# A nanobody against the chi subunit of DNA polymerase III

The target is the chi subunit of DNA polymerase III from Litorivivens, part of the bacterial DNA replication machinery. The site spans its N-terminus and nearby loops, helices and strands, mixing charged side chains with nonpolar patches and exposed backbone.

Target sequence: MTQVDFYILQSAQPQDALLYGCRLAEKAHKRGMSIYLHCADEAQGRMVDDLLWSFSPQSFVPHALKSAGTDDSMVIAWDKEAPQGGDLFINFAPEIPDFFSRFARLGEIVCQANDWLAPSRDRYRFYKDRGYPLNTHKIA

Starting nanobody sequence: QVQLVESGGGLVQAEGSLRLSCLVSGDISGVLTSGWYRQAPGKQREFVARILSDGRTEYADSVRGRFTISKDNSKKTLYLQMGSLQPEDTAVYYCRLLMDEVYWGQGTQVTVSS

Folding the sequences together gives this model.
């Protein structure tokens, strides 16, 4: 089953959640993992792309829209088209697509913004009720 | 502490078959996925097949129906049975494990002659 990790930030700023997820992605990439960055929409996807460029200038060029089917790449997406799966799924969106279970690991990033918190509690309950392995990390 | 050693590669004629093996040494209790990837000359490494921790298998569209991935946990061995081989299947084939990080084998050459 997909291993679910929640990363609970103290910040209420959505941009801090995006930055944290991008740092997880960079760390995972250095460990040889493929990464799927799931965004709510194109605007969020573009912000994630800009963040990745700002702290990883030599190594990685994220691509938007559709998964190309390679597991050793970093992909930013906001559509509902299911990929072939992969190693790490990082979620920034309020809704989780059904295909999350095609990934070995799922990272849920949570900031303290009210409109981010409520959907995150719903997703936490969803994973817990279905018996997914679930860990919580409180981030300073 | 995990090591992967592939074997079974070689030269085979088109429409032929080949079975790749990947012997895993070390502690495998934390394996999340086991799989095969390949890299043809001048191309990026691409996904071929994998087994998830719950036993589900997944295949790239280009090999679905022709290749079969399997494992034998008692022998710590991952297999790729390749059938109906075509020249386009020519590549170095790599065994891959996902645990706390990614582990790769050294690769084994598969060459399919027309």
């Amino acid at each position: 089953m997909t291993q679910v990790d929640f990363y609970i930030l103290q910040s209420a700023q959505p941009q801090d959640a995006l930055l944290y997820g991008c740092r997880l992605a960079e760390k995972a990439h250095k460990r040889g993992m493929s990464i799927y960055l799931h965004c709510a929409d194109e605007a969020q996807g573009r912000m994630v792309d800009d963040l990745l460029w700002s702290f990883s200038p030599q190594s990685f060029v994220p691509h938007a829209l559709k998964s190309a089917g390679t597991d050793d790449s970093m992909v930013i997406a906001w559509d509902k088209e299911a990929p072939q799966g992969g190693d790490l799924f990082i979620n920034f969106a309020p809704e989780i697509p059904d295909f999350f279970s095609r990934f070995a690991r799922l990272g849920e990033i949570v900031c303290q913004a009210n409109d981010w918190l409520a959907p995150s509690r719903d997703r936490y309950r969803f994973y817990k009720d279905r018996g997914y392995p679930l860990n919580t990390h409180k981030i300073a | 502490q995990v090591q992967l050693v592939e074997s079974g590669g070689g030269l085979v004629q088109a429409e032929g078959s080949l079975r790749l093996s990947c012997l895993v040494s070390g502690d495998i209790s934390g394996v999340l996925t086991s799989g095969w990837y390949r890299q043809a000359p001048g191309k990026q490494r691409e996904f071929v097949a994998r087994i998830l921790s719950d036993g589900r298998t997944e295949y790239a569209d280009s090999v679905r129906g022709r290749f079969t991935i399997s494992k034998d946990n008692s022998k710590k061995t991952l297999y790729l049975q390749m059938g109906s081989l075509q020249p386009e299947d020519t590549a170095v084939y790599y065994c891959r494990l996902l645990m706390d990080e990614v582990y790769w084998g050294q690769g084994t050459q598969v060459t399919v002659s027309s």

All structures and binding outcomes here, however plausible, are computed rather than measured. Residues are numbered sequentially along each chain, without an antibody numbering scheme. Each candidate is made by mutating the best nanobody so far, called the reference.

## CDR2 and CDR3 across the site

What happens when Leu52 goes to Phe and Leu98 to Asp? Leu52 in CDR2 only grazes the target's Ser101 and Arg102, while Leu98 in CDR3 rests against its Met33 and Asp87.

The candidate underperforms in silico and has no reliable bound pose. A carboxylate beside the target's Asp87 could be repelled, though the effects of the two mutations cannot be separated.

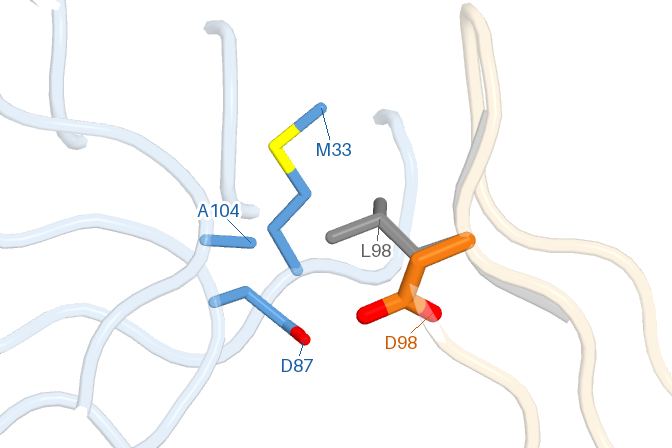
Leu98 to Asp is overlaid on the reference pose, with the old side chain gray, the new one orange and target Met33, Asp87 and Ala104 blue. In every panel, a dashed line is a polar contact in that particular model; the discussion ignores those that don't recur across predictions.

How do Arg50 to Tyr and Arg56 to Tyr fare in CDR2? Arg50 forms a salt bridge with target Asp71 and a hydrogen bond to the backbone of target Gln84. Arg56 bonds to the target backbone at Ser101.

This is a poorer predicted binder, and its placement is uncertain. Losing positive charge near Asp71 may contribute.

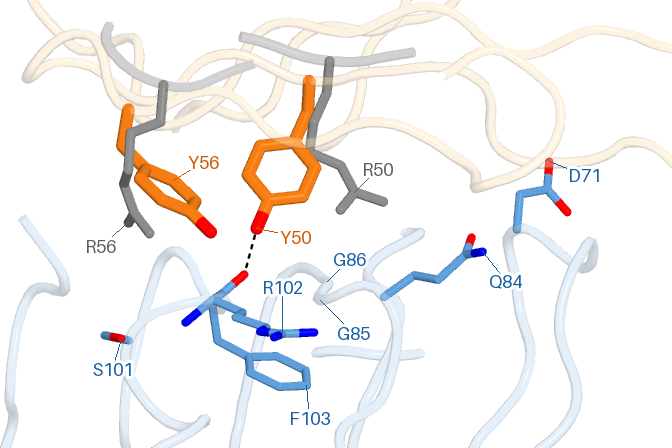
Arg50 to Tyr and Arg56 to Tyr are shown with target Asp71, Gln84 and Ser101.

What about Leu98 to Val with Val102 to Phe? Leu98 lies against target Met33 and Asp87. Val102, also in CDR3, touches target Gly32 and Met33 and pairs backbone to backbone with target Arg31.

The pair underperforms in silico, leaving no dependable pose. Shrinking one side chain while enlarging the other may spoil the fit around Met33.

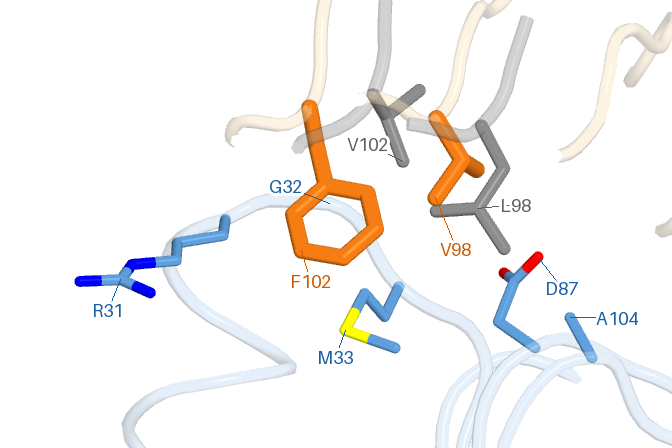
Leu98 to Val and Val102 to Phe appear beside target Arg31, Gly32, Met33 and Asp87.

What does Leu52 to Trp do alone, given that the leucine only brushes target Ser101 and Arg102?

It gives a better predicted binder, which becomes the reference. Trp52 lies against target Met1, Arg102, Phe103 and Ala104. Elsewhere, the nanobody's Glu101 gains contact with target Arg31, while its Arg50 and Ser53 lose their hydrogen bonds to the target backbone. The broad indole probably fills space that leucine leaves open, outweighing those losses.

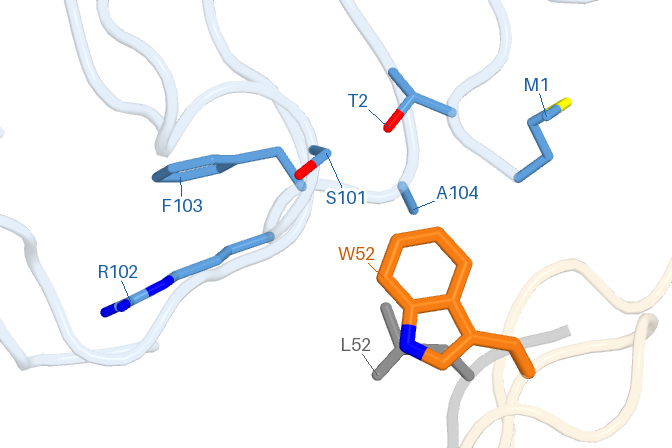
Leu52 to Trp is shown among target Met1, Arg102, Phe103 and Ala104.

## CDR3 beside the target's Asp87

What follows from Leu98 to Thr and Asp100 to Glu? Leu98 contacts target Met33 and Asp87, whereas Asp100 hardly reaches target Arg31 and Met33.

The candidate underperforms in silico. Thr98 hydrogen-bonds to Asp87 but gives up Met33, and Glu100 stays peripheral. The nanobody's Thr33 now touches target Ala104 and its Arg50 regains the bond to target Gln84, but its Trp52 loses target Phe103 and Ala104. The added polar contacts seem not to repay the lost nonpolar packing.

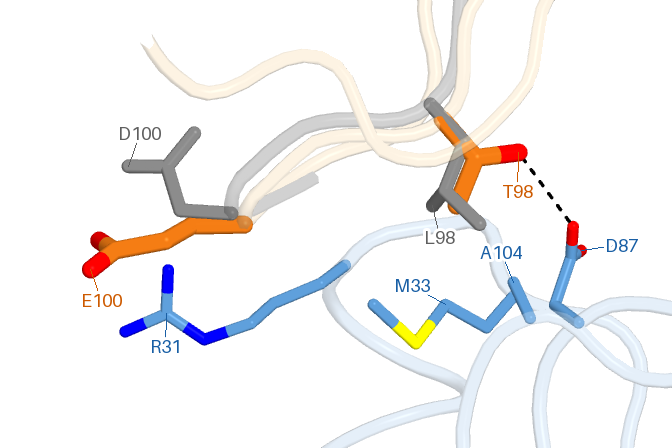
Leu98 to Thr and Asp100 to Glu are drawn with target Arg31, Met33 and Asp87.

Does Arg96 to Lys matter, where the arginine forms a salt bridge with target Asp87?

The lysine version outperforms the reference in silico and replaces it. The salt bridge persists, so the contacts do not explain the gain. The smaller charged group may simply fit more easily.

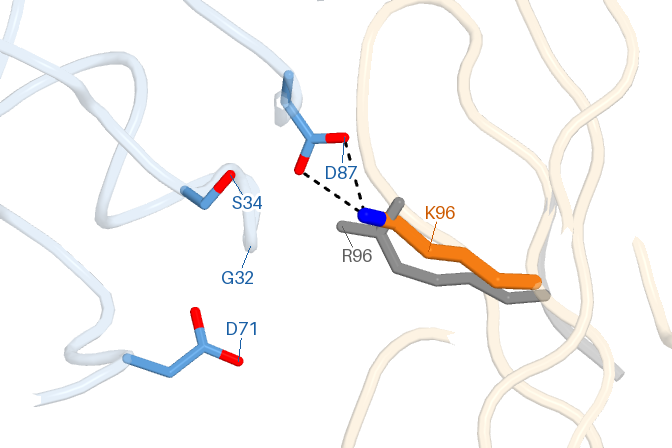
Arg96 to Lys is shown near target Gly32, Asp71 and Asp87.

## CDR2 at the target's N-terminus and Arg102

How do Arg56 to Thr and Glu58 to Leu work together? Arg56 bonds to the backbone of target Ser101, and Glu58 skims target Gln84 and Arg102.

The result is a better predicted binder, and both mutations are carried forward. Thr56 bonds to the backbone of target Met1, while Leu58 settles against target Arg102, which the nanobody's Trp52 releases. The nanobody's Arg50 gains bonds to the target backbone at Gly86 and Arg102, and its Leu32 reaches target Gln3. Leucine plausibly suits the hydrocarbon stem of arginine, although either mutation could drive the gain.

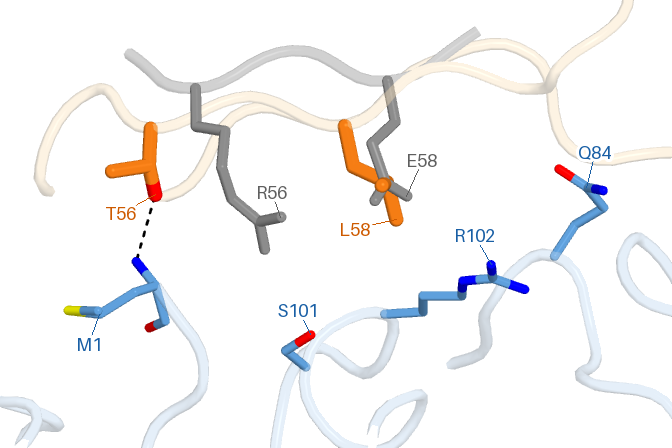
Arg56 to Thr and Glu58 to Leu appear with target Met1, Gln84, Ser101 and Arg102.

What if Arg50 goes to Ile and Leu58 to Val? Arg50 now bonds to the target backbone at Gly86 and Arg102, and Leu58 leans on that same Arg102.

This is a far poorer predicted binder, without a trustworthy pose. Isoleucine's side chain cannot donate hydrogen bonds and valine has less reach than leucine, so both may contribute.

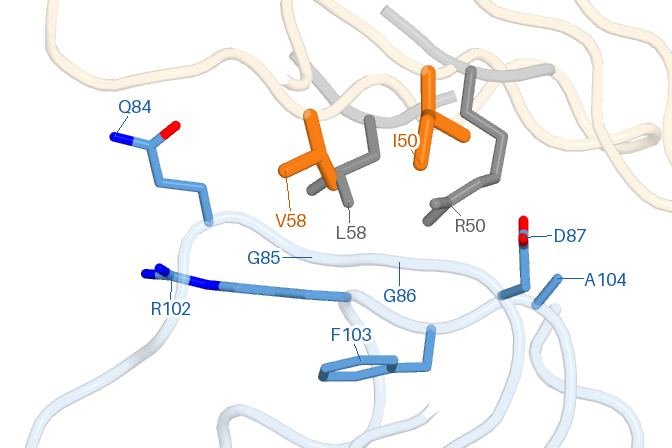
Arg50 to Ile and Leu58 to Val are shown with target Gln84, Gly86, Asp87 and Arg102.

And Trp52 to Thr? In this reference, the tryptophan covers target Met1, Thr2 and Ala104 and hydrogen-bonds to the backbone of Met1 and Ala104.

The candidate underperforms in silico by a wide margin. Thr52 scarcely meets Met1, and the nanobody's Leu32 loses target Gln3 and Ala104. The large ring therefore appears to anchor its own patch and support neighboring contacts.

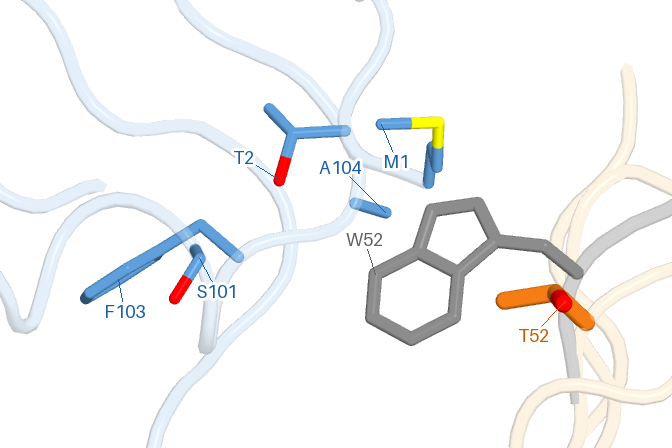
Trp52 to Thr is drawn beside target Met1, Thr2 and Ala104.

## CDR1 and the far end of CDR2

What is the effect of Leu32 to Phe in CDR1, where leucine nestles against target Gln3, Ala104 and Arg105?

A poorer predicted binder results. Phe32 keeps only Arg105, suggesting that a rigid ring fits this spot less well than a branched chain.

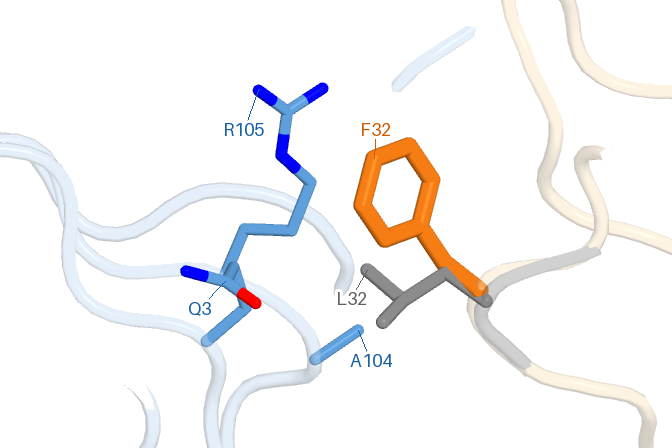
Leu32 to Phe is shown with target Gln3, Ala104 and Arg105.

What comes of Tyr59 to Asn, at a CDR2 position with no lasting target contact?

It performs about the same in silico, and the reference keeps tyrosine. Asn59 makes no persistent contact either, which probably explains the tolerance.

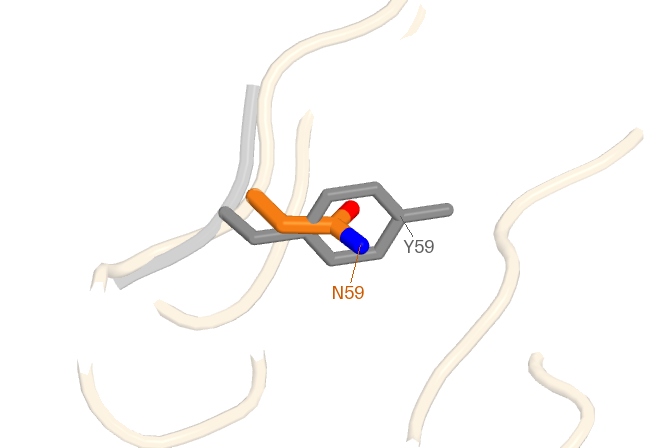
Tyr59 to Asn is shown with no target residue close enough to draw.

How does Leu58 to Phe compare, with the leucine resting on target Arg102?

It underperforms in silico. Phe58 still lies against Arg102, so the contacts offer no clear reason, though the ring may be harder to accommodate.

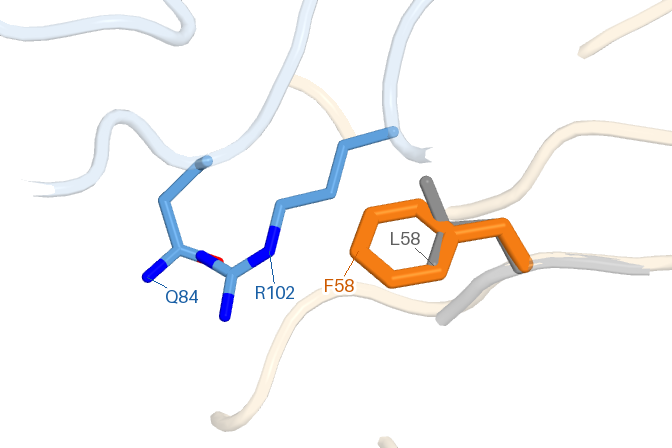
Leu58 to Phe appears beside target Gln84 and Arg102.

What about Leu32 to Asp with Leu58 to Tyr? Leu32 touches target Gln3, Ala104 and Arg105, and Leu58 touches target Arg102.

Together they make a poorer predicted binder. Asp32 forms a salt bridge with Arg105, Tyr58 adds a hydrogen bond to Arg102, and the nanobody's Leu98 and Met99 also engage Arg105. However, position 32 again loses Gln3 and Ala104. Exposed polar bonds compete with water and may be worth less here than a close nonpolar fit.

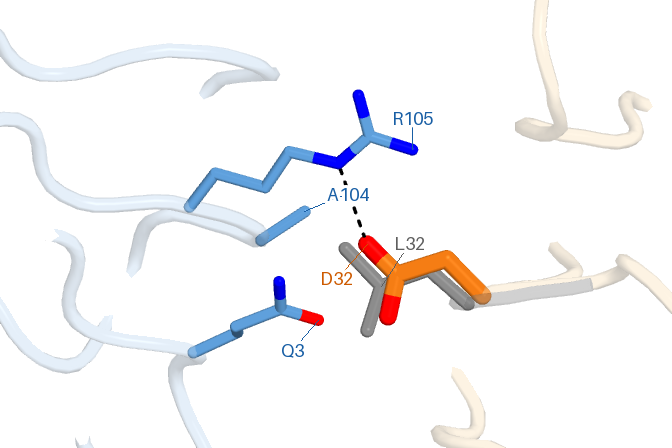
Leu32 to Asp is drawn with target Gln3, Ala104 and Arg105.

## Around the target's Arg102 and Arg31

What happens when Leu58 to Phe is joined by Asp100 to Ser? Leu58 sits against target Arg102, while Asp100 only grazes target Arg31 and Met33.

The candidate is a far poorer predicted binder, although both positions keep their contacts. Since Phe58 alone costs less, Ser100 seems to add a penalty. The contacts do not show why, but longer-range attraction between Asp100 and Arg31 is one possibility.

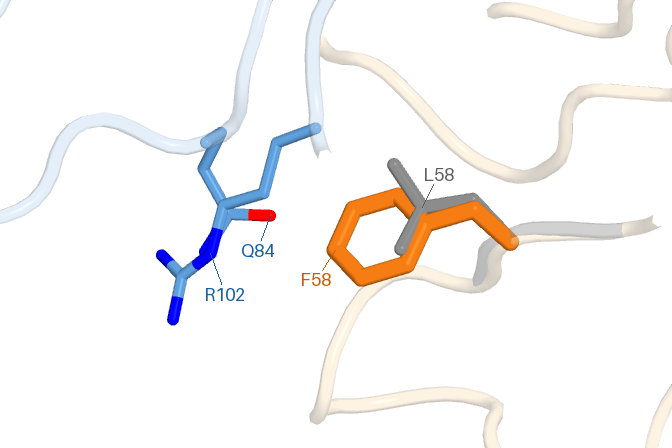
Leu58 to Phe, from this double mutant, is shown near target Gln84 and Arg102.

Does Glu101 to Met change anything in CDR3, where the glutamate lies along target Arg31?

Predicted binding is about level, and the reference stands. Met101 makes the same contact, which suggests that packing here does not require a negative charge.

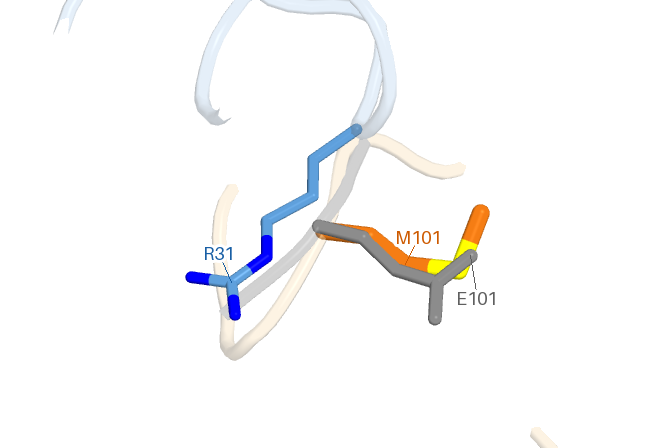
Glu101 to Met is shown beside target Arg31.

## The whole interface

The best design carries Leu52 to Trp, Arg56 to Thr, Glu58 to Leu and Arg96 to Lys. It is a far better predicted binder than the starting nanobody, with a confidently modeled interface.

Final nanobody sequence: QVQLVESGGGLVQAEGSLRLSCLVSGDISGVLTSGWYRQAPGKQREFVARIWSDGTTLYADSVRGRFTISKDNSKKTLYLQMGSLQPEDTAVYYCKLLMDEVYWGQGTQVTVSS

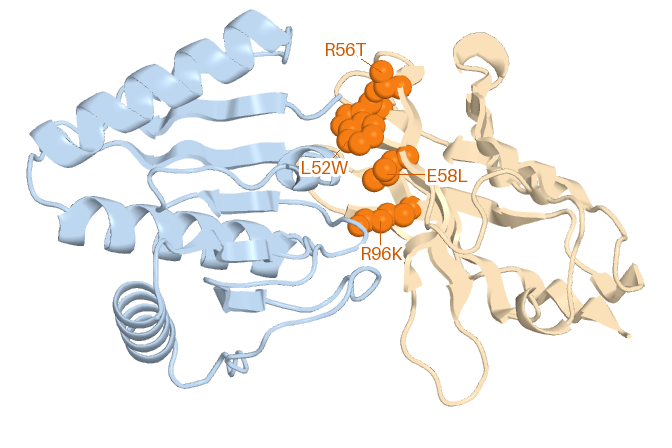
The final complex shows the target in pale blue and the nanobody in pale orange, with mutated side chains as orange spheres.

What does this target want from a binder?

In CDR2, the predictions favor tryptophan at 52 over target Met1, Thr2 and Ala104, with Arg50, Asp54 and Thr56 hydrogen-bonding to the target backbone. They favor leucine at 32, against target Gln3, Ala104 and Arg105, and at 58, against target Arg102. In CDR3, they favor lysine at 96, bridging target Asp71 and Asp87, and aliphatic side chains at 98 and 102 around target Met33. Framework Tyr37 also bonds to target Asp71.

Nanobody positions 59 and 101 tolerate the replacements tried. The predictions argue against a small residue at 52 and phenylalanine at 32 or 58. On the less direct evidence of paired mutations, they also discourage replacing Arg50, Leu98 or Asp100, or trading snug leucine packing for extra polar bonds.